# Fitting a minibinder to a KTSC domain

The target was a KTSC domain-containing protein from Paracoccaceae. Its site comprised the edge and face of a β-sheet, with neighbouring loops and helical surface.

Target sequence: MAYSGLLRSESGFDFITLRRRGGVTEIVYDDGALHRRVWRVRGEASEGALSEALSRAHREVNVVPALYAELRKRSIAIEAIAG

Starting minibinder, 82 residues: MSEEEREERIREIAREKVRRVVEEGEYVVIARARSEEDLRRFLEFFDRYVREAARRLGRPILLTVFYRGSGSSAYIYVRALR

In silico complex, binder last:
Amino acid sequence: MAYSGLLRSESGFDFITLRRRGGVTEIVYDDGALHRRVWRVRGEASEGALSEALSRAHREVNVVPALYAELRKRSIAIEAIAG
Amino acid sequence: MSEEEREERIREIAREKVRRVVEEGEYVVIARARSEEDLRRFLEFFDRYVREAARRLGRPILLTVFYRGSGSSAYIYVRALR
């Protein structure tokens, strides 16, 4: 599933990624340039906690269903940590 | 901008994403580009730079790339191993 929405970045690219920072998993949006937004995933690596964190990202970039499906398919565990 | 300038811009973006994988621990990337052609060029450079990084570090980097449909986005699983 391709993520949708109008691509507005000056670079012609944007990205949603996961990264590990100090034992915390983060969802990162960036526009291929200097602008970033970061959401921390908190709590246990459960579907509920992951879905909530990704729903916040989805409201901005509409990628949650595709990312969630791929994470489930690959059995990637994401720790969620309460903020 | 010229084709050469656009290509250099895409190289720079790909190089930075590889740096983030290696240095910041990024490991799942959903990339979107303005066109399928730009996405393909990004993926070619990204793959090249991942291989260069693995060689320089002396350790493997896992890489799997998925296209979904006929769009200008890709799902990439990549992880630098320790």

All structures and binding effects here were computed, not measured, and may be mistaken. Each trial made several substitutions in the template, the best binder so far, so individual effects could only be inferred.

## The paired strand and the first helix

Trial 1 combined Lys17→Arg, Arg32→Thr and Phe66→Gly. Lys17, in the binder's first helix, touched target Phe15 and formed a salt bridge with Asp30. Arg32, in its first strand, touched target Tyr3 and held Asp14 by backbone and charge, while Phe66 met target Arg74. Predicted affinity declined from the template's. In a shifted pose, Arg17 kept its partners and Gly66 had none. Thr32 kept the backbone bond and met target Leu6 and Leu7, but lost the salt bridge, a plausible cost.

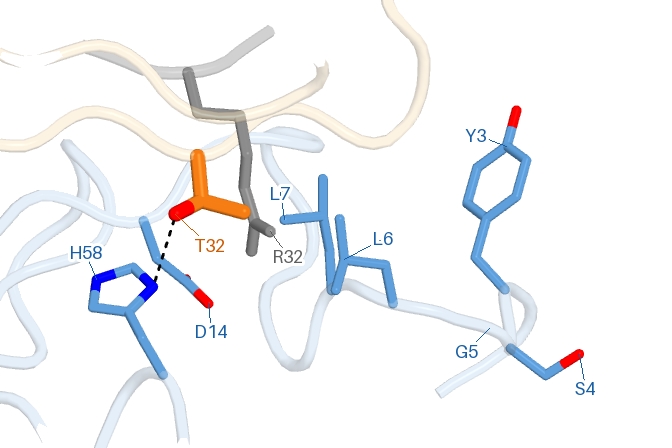
Arg32→Thr near target Tyr3, Leu6, Leu7 and Asp14, with the old side chain gray, the new one orange and target residues blue. In every panel, a dashed line is a polar contact in that particular model; some don't hold up in repeat predictions, and the text doesn't count them.

Trial 2 made Lys17→Leu, Tyr27→Ile, Ala31→Lys and Arg32→Thr. Besides the salt-bridging Lys17 and Arg32, it replaced strand residues touching target Leu18 and Arg19 (Tyr27) and Phe15 (Ala31). The set was predicted to be strongly affinity-lowering. No reliable pose emerged, perhaps because it removed salt bridges and put charge against an aromatic ring.

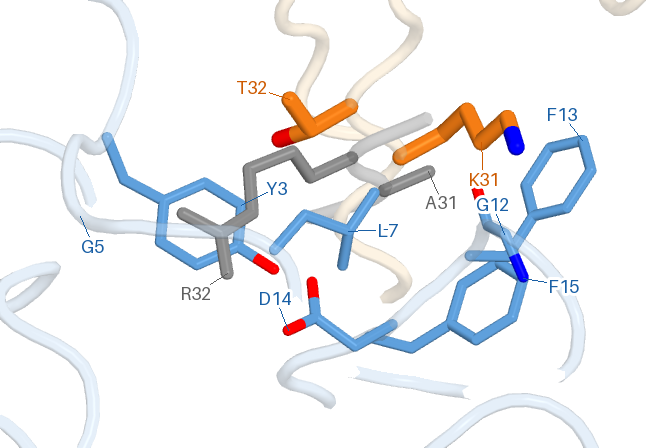
Arg32→Thr and Ala31→Lys, overlaid on the template's pose near target Asp14 and Phe15.

Trial 3 changed the first helix with Arg19→Tyr, Arg20→Lys and Glu24→Leu. Both binder arginines lay near target Arg36, and binder Arg20 paired with target Asp30. Glu24 paired with target Arg19 and Arg36. With these substitutions in place, expected affinity was much lower. The pose was uncertain, but losing the glutamate's attraction may have outweighed any relief from repulsion.

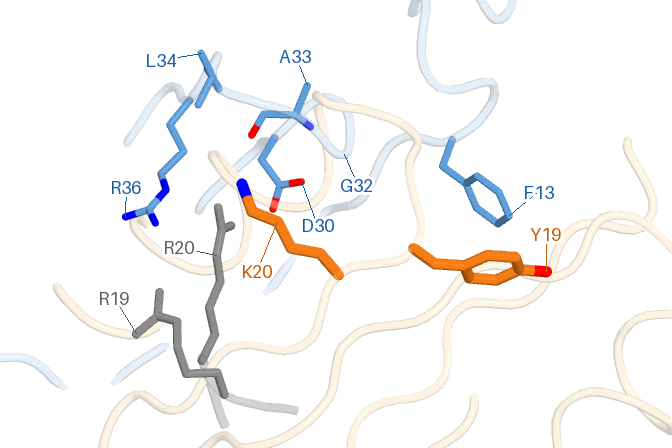
Arg20→Lys and Arg19→Tyr, overlaid on the template's pose near target Asp30 and Arg36.

Trial 4 tried Lys17→Val, Val28→Leu and Ala31→Val. Val28 rested against target Leu18, the others against target Phe15. The substitutions greatly weakened the modelled association and left no dependable pose. Valine's poor fit to helices and inability to pair with target Asp30 may have contributed.

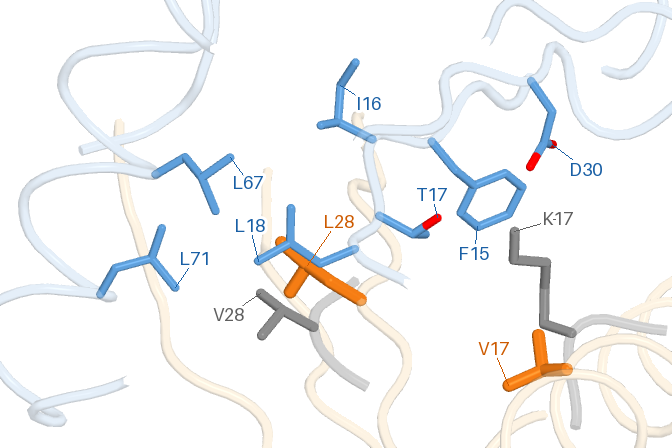
Val28→Leu and Lys17→Val, overlaid on the template's pose near target Phe15, Leu18 and Asp30.

Trial 5 introduced Ile13→Leu, Tyr27→Thr and Val29→Thr. Ile13 covered target Phe13 and Phe15, Tyr27 lay along target Leu18 and Arg19, and Val29 touched target Thr17. The variant was predicted to bind far worse and could not be placed reliably. The threonines probably offered too little nonpolar surface.

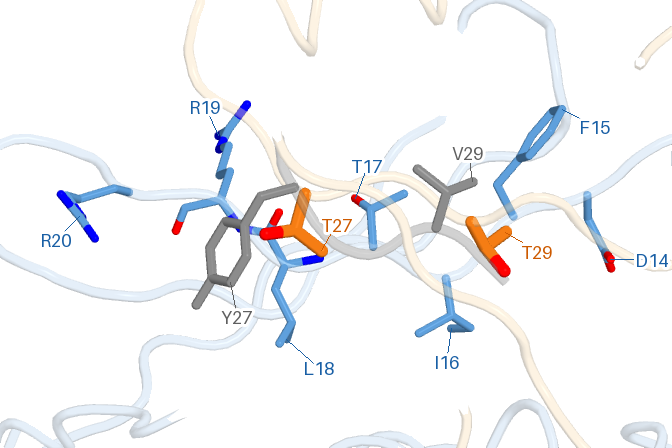
Tyr27→Thr and Val29→Thr, overlaid on the template's pose near target Thr17, Leu18 and Arg19.

## Across the binder's sheet

Trial 6 made Glu37→Tyr, Phe66→Gln and Ile76→Tyr. Only Phe66, in the second strand, had a steady partner, target Arg74. The prediction was for much less avid binding, with no trustworthy pose. The contacts explained little, though the binder's own fold may have suffered.

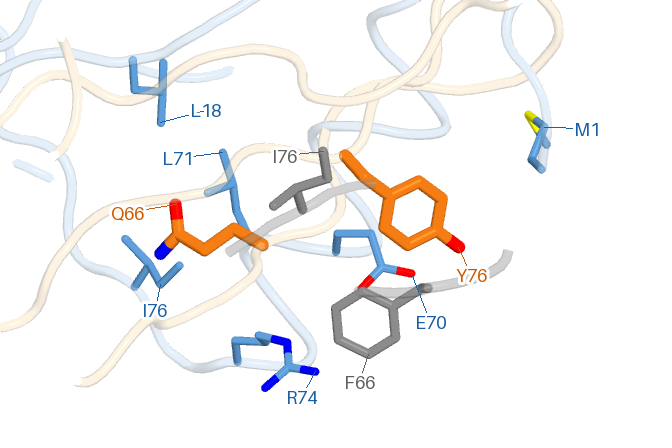
Ile76→Tyr and Phe66→Gln, overlaid on the template's pose near target Leu71 and Arg74.

Trial 7 combined Ala31→Glu, Arg32→Lys and Arg82→Glu. Ala31 touched target Phe15, Arg32 held target Asp14, and terminal Arg82 had no steady partner. Computed affinity fell steeply from the template's, and the pose was unresolved. Lysine preserved the positive charge, so a carboxylate against the target's ring was a reasonable suspect.

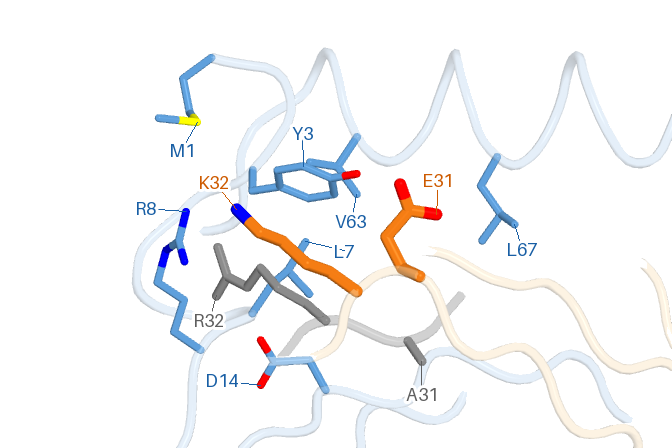
Arg32→Lys and Ala31→Glu with target Tyr3, Leu7 and Asp14.

Trial 8 tried Lys17→Val, Ala31→Phe, Phe42→Leu and Tyr75→Val. The first three positions contacted target Phe15, with Phe42 also reaching Phe13 from the binder's second helix. Tyr75 grazed target Tyr3 and Leu67. The combination was modelled as sharply affinity-lowering. No credible pose remained, possibly because the packing around the target's rings no longer fitted.

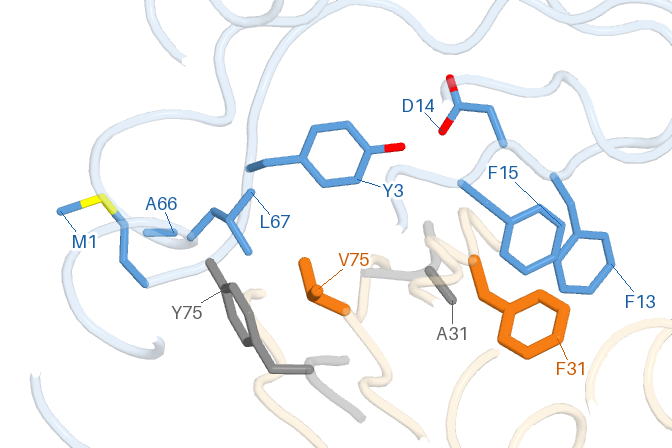
Tyr75→Val and Ala31→Phe, overlaid on the template's pose near target Tyr3, Phe15 and Leu67.

Trial 9 introduced Ala31→Pro, Arg68→Met and Tyr77→Phe. Ala31 touched target Phe15, loop residue Arg68 had no steady partner, and third-strand Tyr77 met target Ile76. Once these were in, predicted affinity was much higher, and the variant became the template. Pro31 still touched target Phe15, while Met68 and Phe77 made no lasting contact. The backbone of binder Ile30 gained a hydrogen bond to target His58, and binder Arg19 no longer sat near target Arg36. Proline may have stiffened the strand in a favorable shape, but its effect was not isolated.

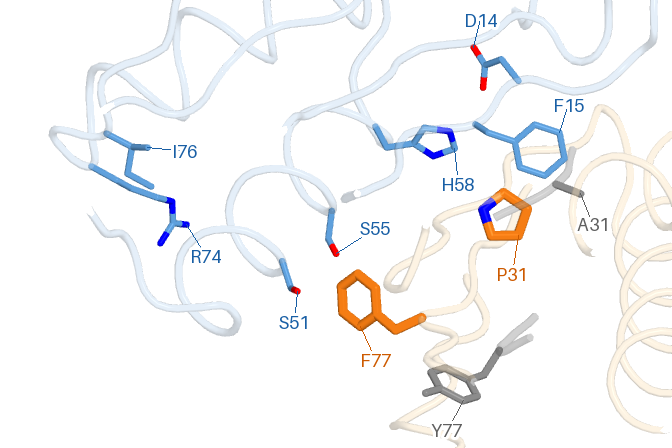
Ala31→Pro and Tyr77→Phe with target Phe15, His58 and Ile76.

## The two ends of the paired strand

Trial 10 made Lys17→Arg, Tyr27→Gln and Asp47→Val. Lys17 held target Phe15 and Asp30, Tyr27 now lay against target Leu18, Arg19, Arg20 and Glu47, and Asp47 had no steady partner. The changes greatly weakened the predicted association. Arg17 kept its contacts, but Gln27 retained only the backbone bond to target Leu18. The pose shifted, separating binder Gly25 from target Arg20 and binder Glu24 from target Arg36. The tyrosine ring had probably helped anchor this end.

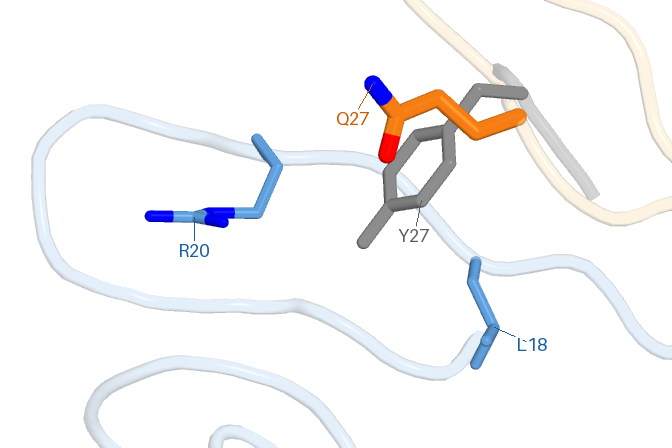
Tyr27→Gln near target Leu18 and Arg20, with the old binder overlaid on the new pose.

Trial 11 combined Tyr27→Phe, Val28→Ser, Arg32→Phe and Ser70→Phe. Tyr27 and Val28 made backbone bonds with target Leu18, and Ser70 brushed the target's N-terminus. Arg32 paired with target Asp14 and hydrogen-bonded to target Tyr3 and the backbones of His58 and Glu60. The variant was expected to bind far worse and had no convincing pose. Phenylalanine's inability to replace arginine's polar network was one likely cause.

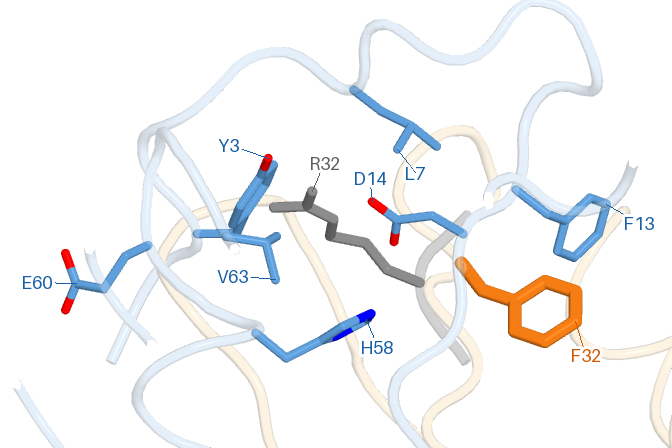
Arg32→Phe, overlaid on the template's pose near target Asp14, His58 and Glu60.

Trial 12 tried Lys17→Arg, Arg32→Ala and Arg34→Glu. Lys17 and Arg32 paired with target Asp30 and Asp14 respectively, and loop residue Arg34 bonded to the target backbone at Ser9 and Gly12. Modelling suggested much less avid binding. Arg17 kept its partners in a shifted pose, and Ala32 and Glu34 kept their backbone bonds to target Asp14 and Gly12. Arg32's side-chain network disappeared, suggesting that backbone pairing alone was insufficient.

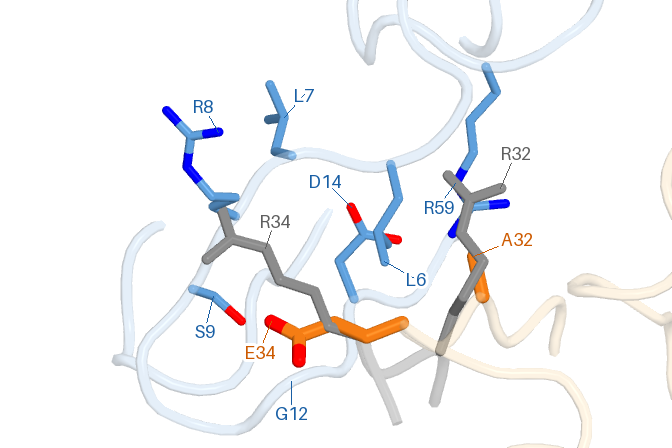
Arg32→Ala and Arg34→Glu with target Ser9, Gly12 and Asp14.

## The aromatic patch and its borders

Trial 13 introduced Ile13→Ala, Tyr27→Thr, Val29→Thr and Arg32→Phe. Ile13 and Val29 both touched target Phe15, while Tyr27 and Arg32 held the target strand at Leu18 and Asp14. Predicted affinity dropped far below the template's, with no settled pose. Reduced nonpolar cover and a lost salt bridge could both have contributed.

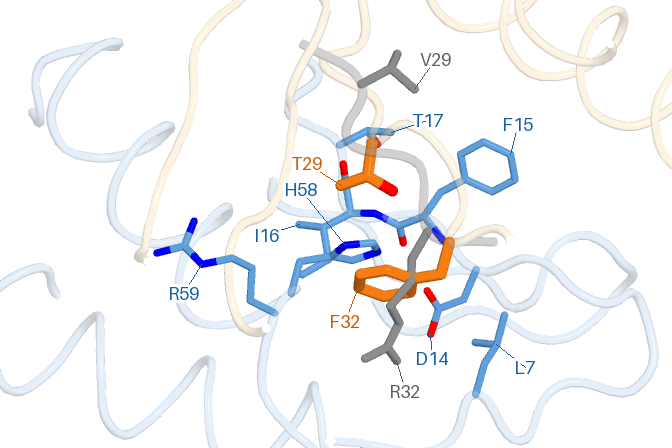
Arg32→Phe and Val29→Thr, overlaid on the template's pose near target Asp14, Phe15 and Thr17.

Trial 14 made Val29→Ile, Leu63→Val, Tyr75→Thr and Phe77→Tyr. Val29 touched target Phe15 and Thr17, Tyr75 grazed target Ser55, and the others had no steady partners. The set was predicted to be affinity-enhancing, and the variant became the template. Ile29 and Thr75 kept their predecessors' partners, Val63 still had none, and both Val28 and the restored Tyr77 met target Glu47. Isoleucine may have filled the space better while keeping the β-branching that suits strands.

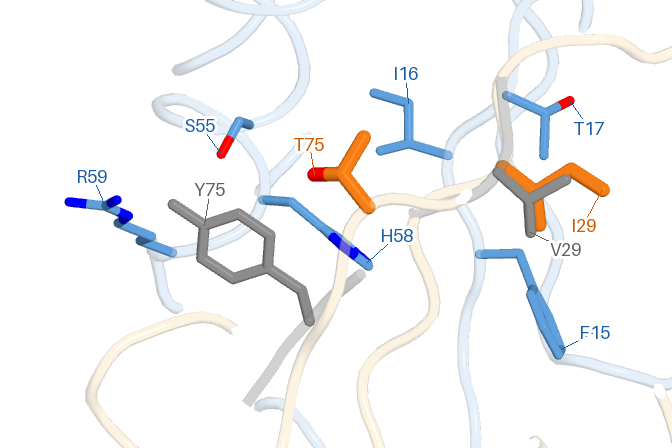
Val29→Ile and Tyr75→Thr with target Phe15, Thr17 and Ser55.

Trial 15 combined Glu24→Ile, Phe42→Tyr and Arg79→Met. Glu24 paired with target Arg19 and Arg36, Phe42 covered target Phe13 and Phe15, and Arg79 lacked a steady partner. With these in the sequence, computed affinity was much lower and the pose indeterminate. Lost salt bridges, or a hydroxyl among nonpolar rings, might have been responsible.

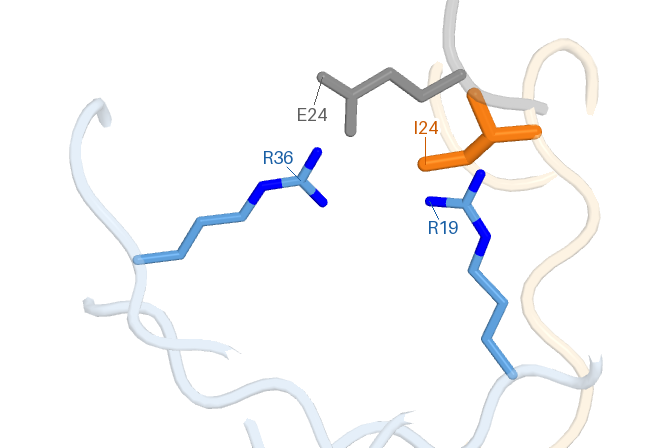
Glu24→Ile with target Arg19 and Arg36.

Trial 16 tried Ile13→Gln, Glu24→Gln, Ile30→Asn and Arg34→Val. Ile13 touched the target's phenylalanine pair, Glu24 its Arg19 and Arg36, and Arg34 its Leu7 and Gly12. Ile30 made a backbone bond with target Ile16 and nestled against target Leu54, Ser55 and His58. The substitutions severely weakened the modelled association. The binder moved, and none of the new residues held a steady contact, probably because nonpolar and charged anchors had gone together.

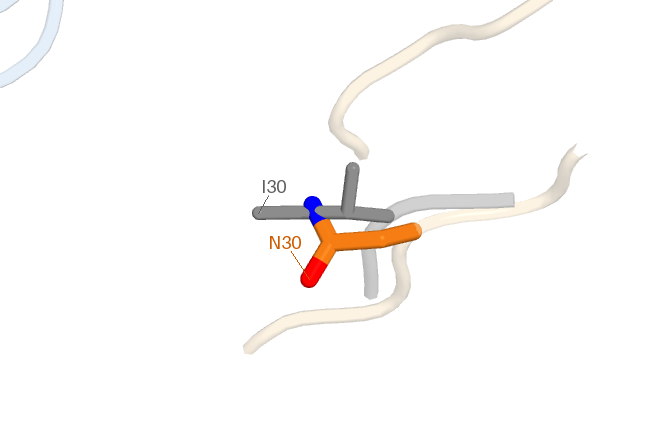
Ile30→Asn, with the old binder overlaid on the new pose and no target residue close enough to draw.

## The whole interface

The best design came from trial 14 and was predicted to bind far better than the start. It carried Val29→Ile, Ala31→Pro, Leu63→Val, Arg68→Met and Tyr75→Thr.

Final sequence: MSEEEREERIREIAREKVRRVVEEGEYVIIPRARSEEDLRRFLEFFDRYVREAARRLGRPILVTVFYMGSGSSATIYVRALR

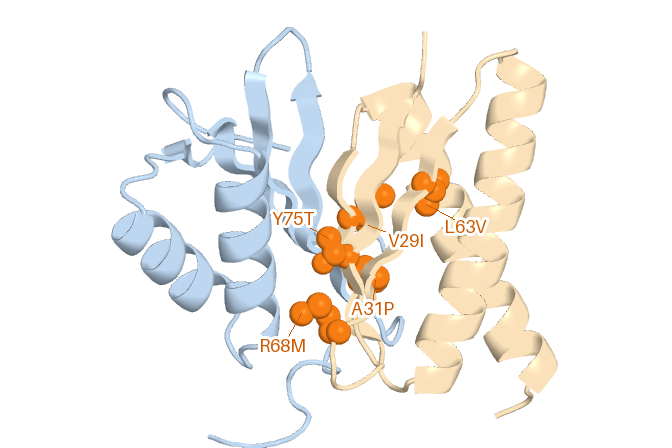
The final complex, with the target pale blue, the binder pale orange and side chains that differ from the start as orange spheres.

The predictions favored a binder whose backbone, from Gly25 to Arg34, paired along the target's sheet edge. Along it they favored tyrosine at 27, nonpolar branched residues at 28 to 30, proline at 31, and arginine at 32 to meet target Asp14. Binder Ile10, Ile13 and Phe42 supplied nonpolar cover for the patch formed by target Phe13 and Phe15. At the rim, positive binder residues at 17 and 20 complemented target Asp30, and glutamate at 24 complemented target Arg19 and Arg36.

The predictions disfavored variants that replaced binder Lys17, Glu24, Tyr27 or Arg32, put polar side chains at 13, 29 or 30, or placed lysine, glutamate, valine or phenylalanine at 31. Because substitutions always came in groups, each of these preferences remained an inference.